Side-chain preferences of a minibinder against the fluoride channel FluC

A tyrosine, set in a helix between an arginine and an aspartate, gives this site on the fluoride-specific ion channel FluC of Gammaproteobacteria its character. Much of the surrounding surface is leucine and methionine, with a histidine near the start of the chain. The binder is a 63-residue minibinder with two helices. All structures described here are models, and every verdict on whether a mutation strengthens, weakens or maintains binding comes from computation rather than measurement.

Target sequence: MSHLVTLAVALGSMLGTLLRYSIDLGLASALPAFLPWGTLGVNVVGSLLIGWLASAHFPAGHWMNRVAWRQFLVTGFCGGFTTFSLFSLQTFTLIEDGHWVRAGSNTALTLGLMMGAVTAGYLVAQRRNKKQQGI

Starting binder sequence: PSPLEITREYRANFRRHFLIALQALEDEGADEPDIRAMLDFVRGIGDRVLREFDAMEAALLAQ

Modelled complex:
């Protein structure tokens, strides 16, 4: 039954989009315009969550194992909260405007921090999994 | 991009997912009272959020 999964993804995306909007608008007013800090922040946080969700295990029957909830969180929320397309457009715009240092910085920080965040999230979930297993 | 462009882009993106959610609820069976109640609830929230986007756009245009 795909209608429940479709609904879960859509609702998650609605929430993720709203949170991304709030962060994007807030950071645009609070930080220097050297980099698109809103896009970078949401992508890093979303990568941390995705890494955690990819590794975390729950007991059989736990609500986190339900397909609809995982689709809500991963495909919906993280998908709506993160934006690789906007990152790519912003980087291209910086290059087009001649801002090579800013473009290089945005690319290096985004890729480096996202890979670090995914790895950190994955490792944190592994430690949680081992603690739940006991000795 | 400008705050106006950001607001317009996010409104369009939110509306797209909102309409998908409404369609999924209608496909579940809009005649069912529980699904009808959920449909009305989601529609109310989504319409309110879209009005807030419109209010933000109007405020930005007035600057």
């Amino acid at each position: 039954m795909s209608h429940l999964v479709t609904l879960a993804v859509a609702l998650g995306s609605m929430l993720g989009t709203l949170l991304r909007y709030s962060i994007d608008l807030g950071l645009a007013s609070a930080l220097p315009a050297f980099l698109p800090w809103g896009t970078l922040g949401v992508n890093v946080v979303g990568s941390l969550l995705i890494g955690w969700l990819a590794s975390a295990h729950f007991p059989a029957g736990h609500w986190m194992n339900r397909v609809a909830w995982r689709q809500f969180l991963v495909t919906g929320f993280c998908g709506g909260f993160t934006t690789f397309s906007l990152f790519s457009l912003q980087t291209f715009t910086l290059i087009e405007d001649g801002h090579w240092v800013r473009a290089g910085s945005n690319t290096a920080l985004t890729l480096g921090l996202m890979m670090g965040a995914v790895t950190a999230g994955y490792l944190v979930a592994q430690r949680r999994n081992k603690k739940q297993q006991g000795i | 991009p400008s705050p106006l462009e950001i607001t317009r882009e996010y409104r369009a993106n939110f509306r797209r997912h909102f309409l998908i959610a409404l369609q999924a609820l209608e496909d579940e069976g809009a005649d069912e009272p529980d699904i009808r109640a959920m449909l009305d609830f989601v529609r109310g929230i989504g319409d309110r959020v879209l009005r807030e986007f419109d209010a933000m756009e109007a405020a930005l245009l007035a600057q």

In the starting model, the binder's first helix runs along the site, with Ile6 and Thr7 at the target's Tyr21 and Asp27 and Glu28 at the target's His3. The second helix approaches the target's Leu18 and Tyr21. Each round mutates the best binder so far, called the template, and is compared with it.

(1) The first round introduces p.Tyr10Ala in the first helix. The binder's Tyr10 lies against the target's Arg20, Tyr21 and Asp24 and forms a hydrogen bond with Asp24. The binder with p.Tyr10Ala should bind far more avidly than the template, and it becomes the new template. Ala10 retains only the contact with Tyr21, but its neighbours engage: Glu9 forms a salt bridge with the target's Arg20, Ile6 reaches Asp24, and Glu5 reaches Leu89. Binder Asn13 loses its packing against Thr17, as does Val49 against Leu18. The bulky ring probably kept the helix from settling against the target, at a cost that its own contacts did not repay.

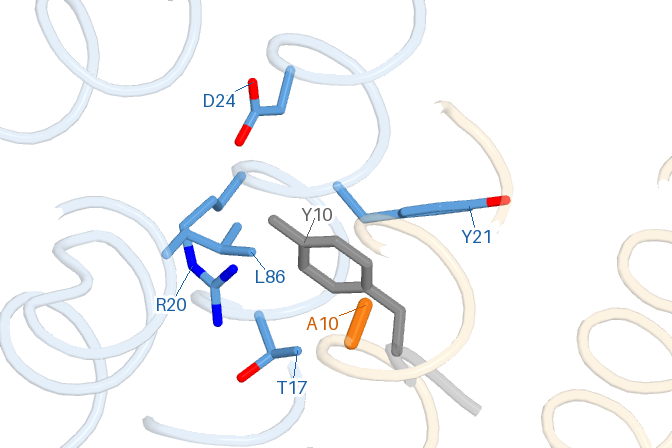
The p.Tyr10Ala site, with the old side chain in gray, the new one in orange, and target residues Thr17, Arg20, Tyr21, Asp24 and Leu86 in blue. The close-ups each come from a single predicted structure, whose polar contacts are dashed; the text follows the consensus of the predictions, so the two can differ.

(2) This round applies p.Val49Leu+p.Met56Glu to the second helix, where Val49 only grazes the target's Leu18 and Met56 skims Tyr21 and Leu25. The variant's predicted binding is judged better than the template's, and both mutations are carried forward. Leu49 now rests against Leu18, whereas Glu56 remains as marginal as the methionine. A longer hydrophobic side chain closing a gap is a plausible explanation, but neither mutation is tested alone, so the credit cannot be divided.

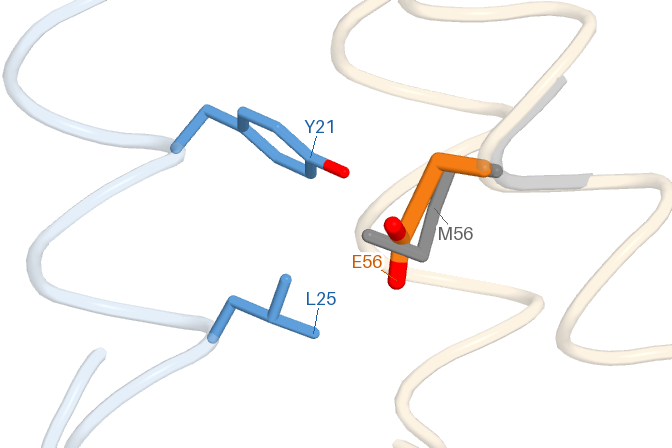
The p.Met56Glu site, with target Tyr21 and Leu25.

(3) The mutation p.Glu52Asn replaces a second-helix residue that has no lasting contact with the target. Its predicted effect on binding is about neutral, and the template is unchanged. Asn52 also stays clear of the target, which probably explains why removing the charge matters so little.

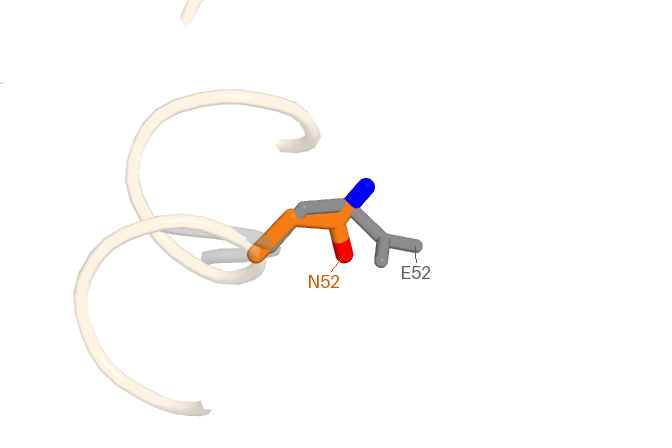
The p.Glu52Asn site, with no target residue near enough to be drawn.

(4) Near the start of the first helix, p.Glu5Gly removes a side chain that leans on the target's Leu89. The mutation is predicted to enhance affinity and joins the template. Gly5 merely brushes Leu86, while binder Pro1 loses its contacts with Leu86 and Gln90, and Pro3 parts from Leu25. These losses do not explain the gain. Removing a charged group from beside a leucine may help, but that is conjecture.

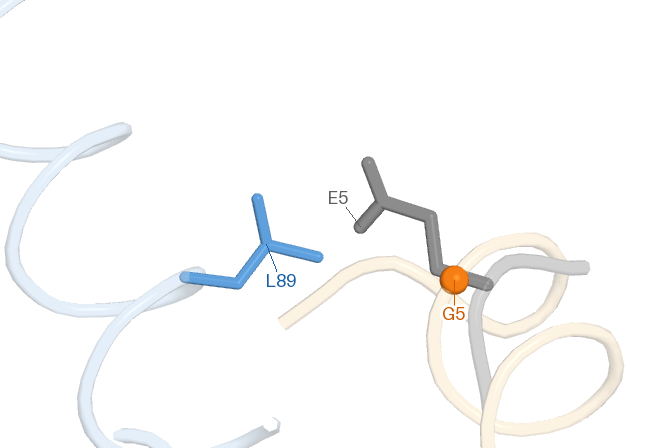
The p.Glu5Gly site, with target Leu89.

(5) At the other end of the same helix, p.Glu28Asp shortens an acidic side chain that rests against the target's His3. The predicted affinity trails the template's by a wide margin, and Glu28 stays. Asp28 still touches His3 and even gains a hydrogen bond to it, but binder Ala24 loses contact with the target's Thr6. The shorter side chain may reach the histidine only by shifting this end of the helix. An added hydrogen bond need not mean a better interface.

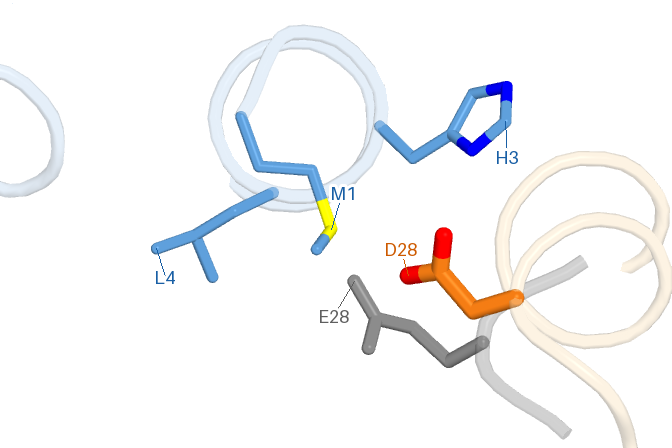
The p.Glu28Asp site, with target Met1, His3 and Leu4.

(6) The mutation p.Glu9Arg reverses the charge of a residue that forms a salt bridge with the target's Arg20, makes a hydrogen bond with Thr83 and lies against Leu86. This binder is expected to bind far less avidly than the template and is set aside. Arg9 keeps only a glancing contact with Leu86. The hydrogen bond from binder Asn13 to Thr17 also disappears, as does the contact of Leu49 with Leu18. Replacing attraction to Arg20 with repulsion probably loosens the interface well beyond the mutated position.

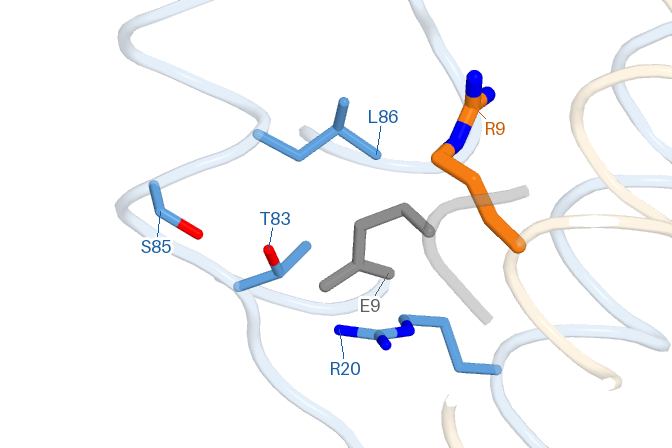
The p.Glu9Arg site, with target Arg20, Thr83, Ser85 and Leu86.

(7) In mid-helix, p.Phe18Met replaces a ring that sits against the target's Met14. The variant's modelled binding is judged much worse, so Phe18 is retained. The variant cannot be placed reliably on the target, and no new contacts can be read. A broad, rigid ring may give Met14 a surface that a flexible chain cannot, though both side chains are hydrophobic.

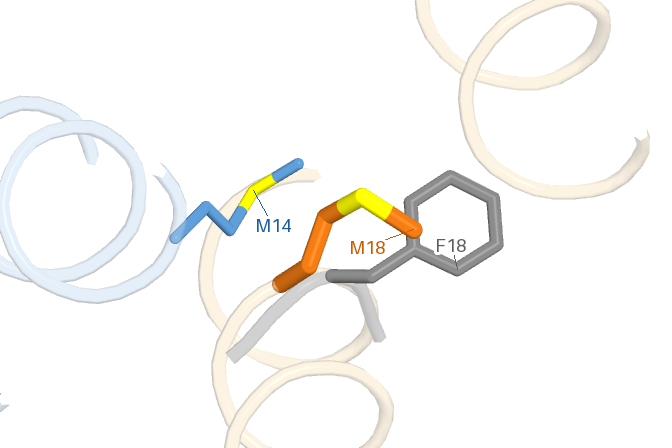
The p.Phe18Met site, with target Met14 and the variant overlaid on the template's pose.

(8) The mutation p.Asn13Gln lengthens an amide that forms a hydrogen bond with the target's Thr17. The computed effect is roughly neutral, and the template keeps Asn13. Gln13 lies along Thr17 and makes its hydrogen bond with Arg20 instead. One polar partner appears to substitute adequately for the other.

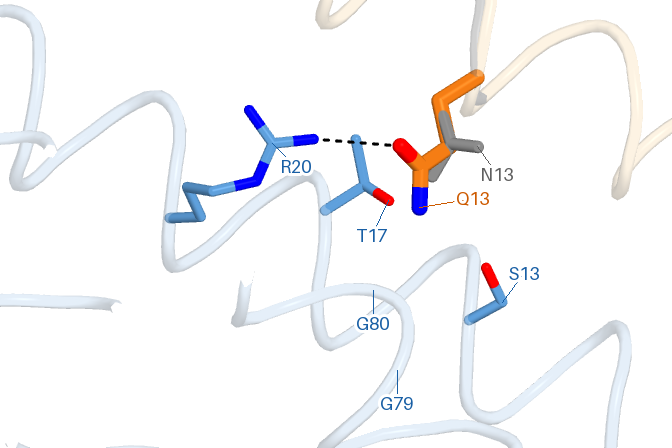
The p.Asn13Gln site, with target Ser13, Thr17, Arg20, Gly79 and Gly80.

(9) With p.Ala10Trp, the largest side chain replaces the methyl group that touches the target's Tyr21. The mutation is predicted to reduce affinity sharply and is discarded. The binder adopts another pose, in which Trp10 has no persistent partner on the target. Together with the first round, this suggests that the close fit at Tyr21 leaves little room for a ring at this position.

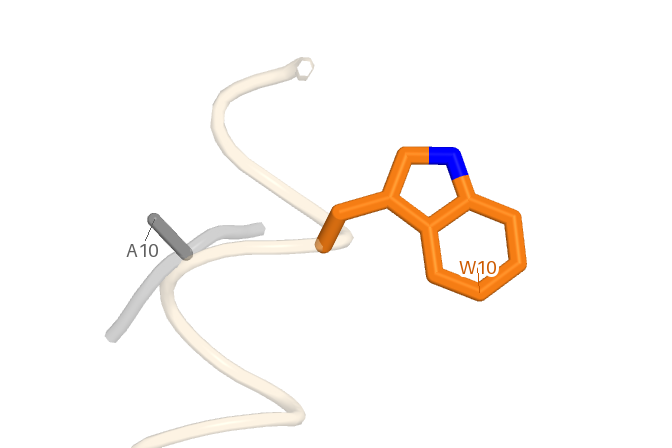
The p.Ala10Trp site, with the template overlaid on the new pose and no target residue near enough to be drawn.

(10) The pair p.Ala10Gln+p.Val42Ile alters the same alanine at Tyr21 and a second-helix valine that lacks a regular target contact. The computed affinity falls far short of the template's, and neither mutation is kept. The binder docks differently, with Gln10 disengaged and Ile42 against the target's Leu11, Leu15 and Phe72. Crowding at position 10 would fit the tyrosine and tryptophan results, but the isoleucine may also favor the alternative pose.

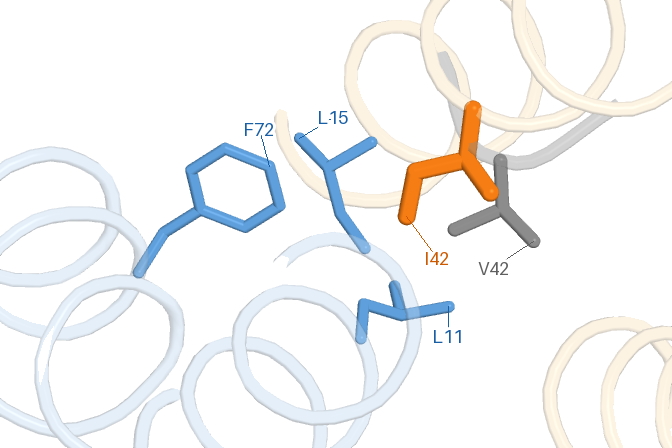
The p.Val42Ile site, with target Leu11, Leu15 and Phe72 and the template overlaid on the new pose.

(11) The mutation p.Asp27Ser changes the other acidic residue that touches the target's His3. The resulting binder should bind about as avidly as the template, which stays as it is. Ser27 maintains the contact with His3, so a negative charge seems dispensable here.

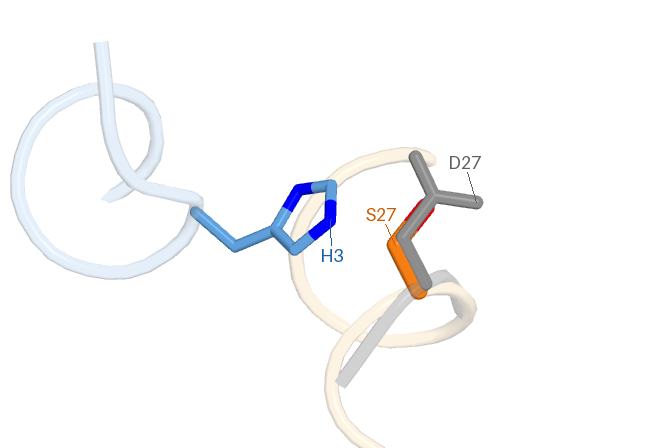
The p.Asp27Ser site, with target His3.

(12) In p.Phe14Met, the ring being replaced contacts both Met14 and Leu18 of the target. Predicted binding is judged far worse than the template's, and the mutation is dropped. The binder shifts to another pose, where its new methionine touches Leu18 and Tyr21 but no longer the target's Met14. The phenyl ring probably helps fix the register of the helix by spanning its two hydrophobic partners.

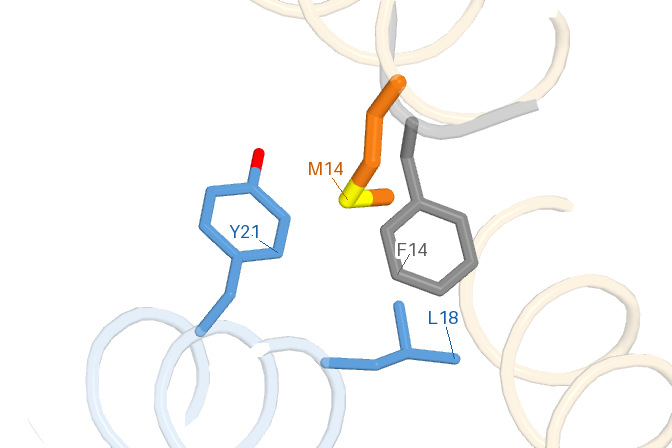
The p.Phe14Met site, with target Leu18 and Tyr21 and the template overlaid on the new pose.

(13) The combination p.Asp27Pro+p.Glu28Thr replaces both residues that rest against the target's His3. Its predicted effect is strongly detrimental, and the template stands. The model yields no trustworthy arrangement of the complex. Proline lacks the backbone hydrogen-bond donor that a helix uses, and threonine lacks the reach of glutamate. Either or both could be responsible.

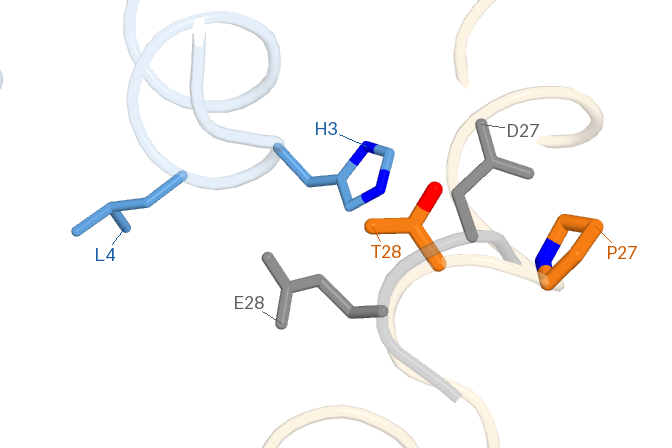
The p.Asp27Pro+p.Glu28Thr sites, with target His3 and Leu4 and the variant overlaid on the template's pose.

(14) The pair p.Ile6Val+p.Asp27Ile acts on both ends of the first helix. Ile6 touches the target's Tyr21, Asp24 and Leu86, while Asp27 touches His3. The pair is predicted to lower affinity greatly and is not adopted. The binder is repositioned, and neither new residue holds a contact with the target. Valine may be too short to span the partners of Ile6. However, tolerance of serine at position 27 does not establish tolerance of a branched hydrophobic residue, so the cause remains unresolved.

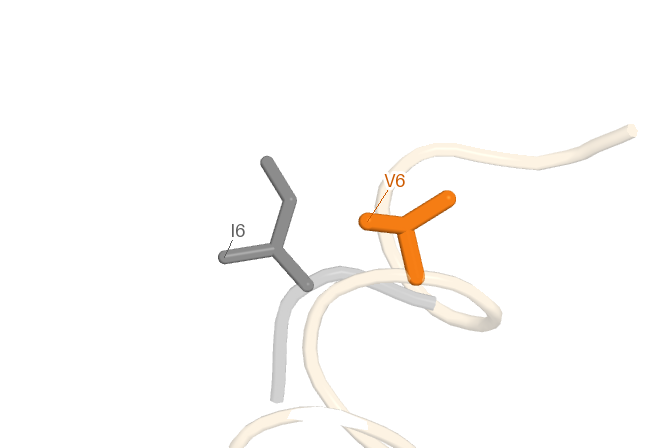
The p.Ile6Val site, with the template overlaid on the new pose and no target residue near enough to be drawn.

(15) The mutation p.Leu25Tyr places an aromatic ring where the binder's leucine meets the target's Leu7. The expected affinity lies well below the template's, so the leucine remains. Tyr25 still contacts Leu7, and the contacts alone do not account for the decline. Its bulk or its hydroxyl may suit this aliphatic surface poorly.

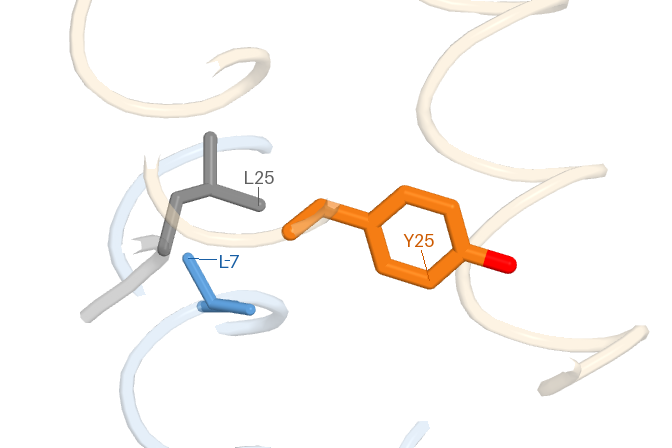
The p.Leu25Tyr site, with target Leu7.

(16) With p.Phe14His, a smaller, polar ring replaces the one that contacts the target's Met14 and Leu18. This binder is predicted to bind much less avidly than the template and is not retained. Its pose changes, and His14 is left only skimming Tyr21. Since methionine also fares poorly here, the position seems to need both the shape and the hydrophobicity of phenylalanine.

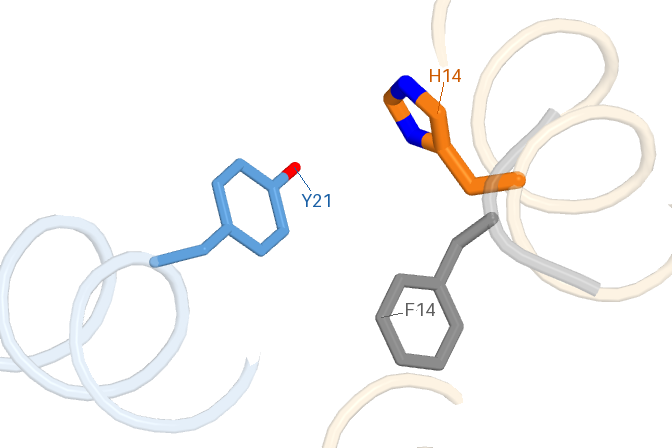
The p.Phe14His site, with target Tyr21 and the template overlaid on the new pose.

The best design overall is the template established in round 4, carrying p.Glu5Gly+p.Tyr10Ala+p.Val49Leu+p.Met56Glu. It is predicted to bind far better than the starting binder, and its interface is modelled with confidence.

Final binder sequence: PSPLGITREARANFRRHFLIALQALEDEGADEPDIRAMLDFVRGIGDRLLREFDAEEAALLAQ

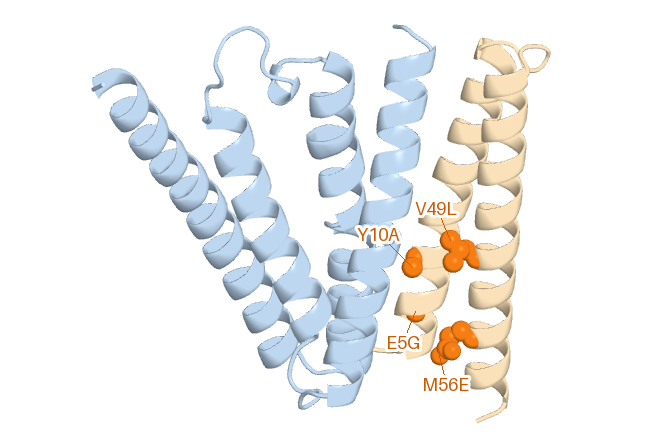
The whole final complex, with the target in pale blue, the binder in pale orange, and side chains that differ from the start as orange spheres.

The predictions favor a helix that lies close to the target's Tyr21, with alanine at binder position 10 and glutamate at position 9 to pair with Arg20. Ile6 and the hydrogen-bonding Thr7 complete this patch, although neither is varied alone. Along the hydrophobic stretch, the models prefer phenylalanine at position 14 for the target's Met14 and Leu18, phenylalanine at 18 for Met14, and leucine at 25 for Leu7. The second helix supports these with Phe53 and Leu49, the latter favored only jointly with Glu56. Near the target's His3, position 28 favors the length of glutamate, and at the opposite end position 5 does better with glycine than with glutamate.

There is latitude for glutamine at position 13, serine at 27 and asparagine at 52. The predictions argue against bulk at position 10, a positive charge at 9, a shorter acid at 28, tyrosine at 25, and trading the phenylalanine at 14 or 18 for a flexible side chain or, at 14, a polar ring.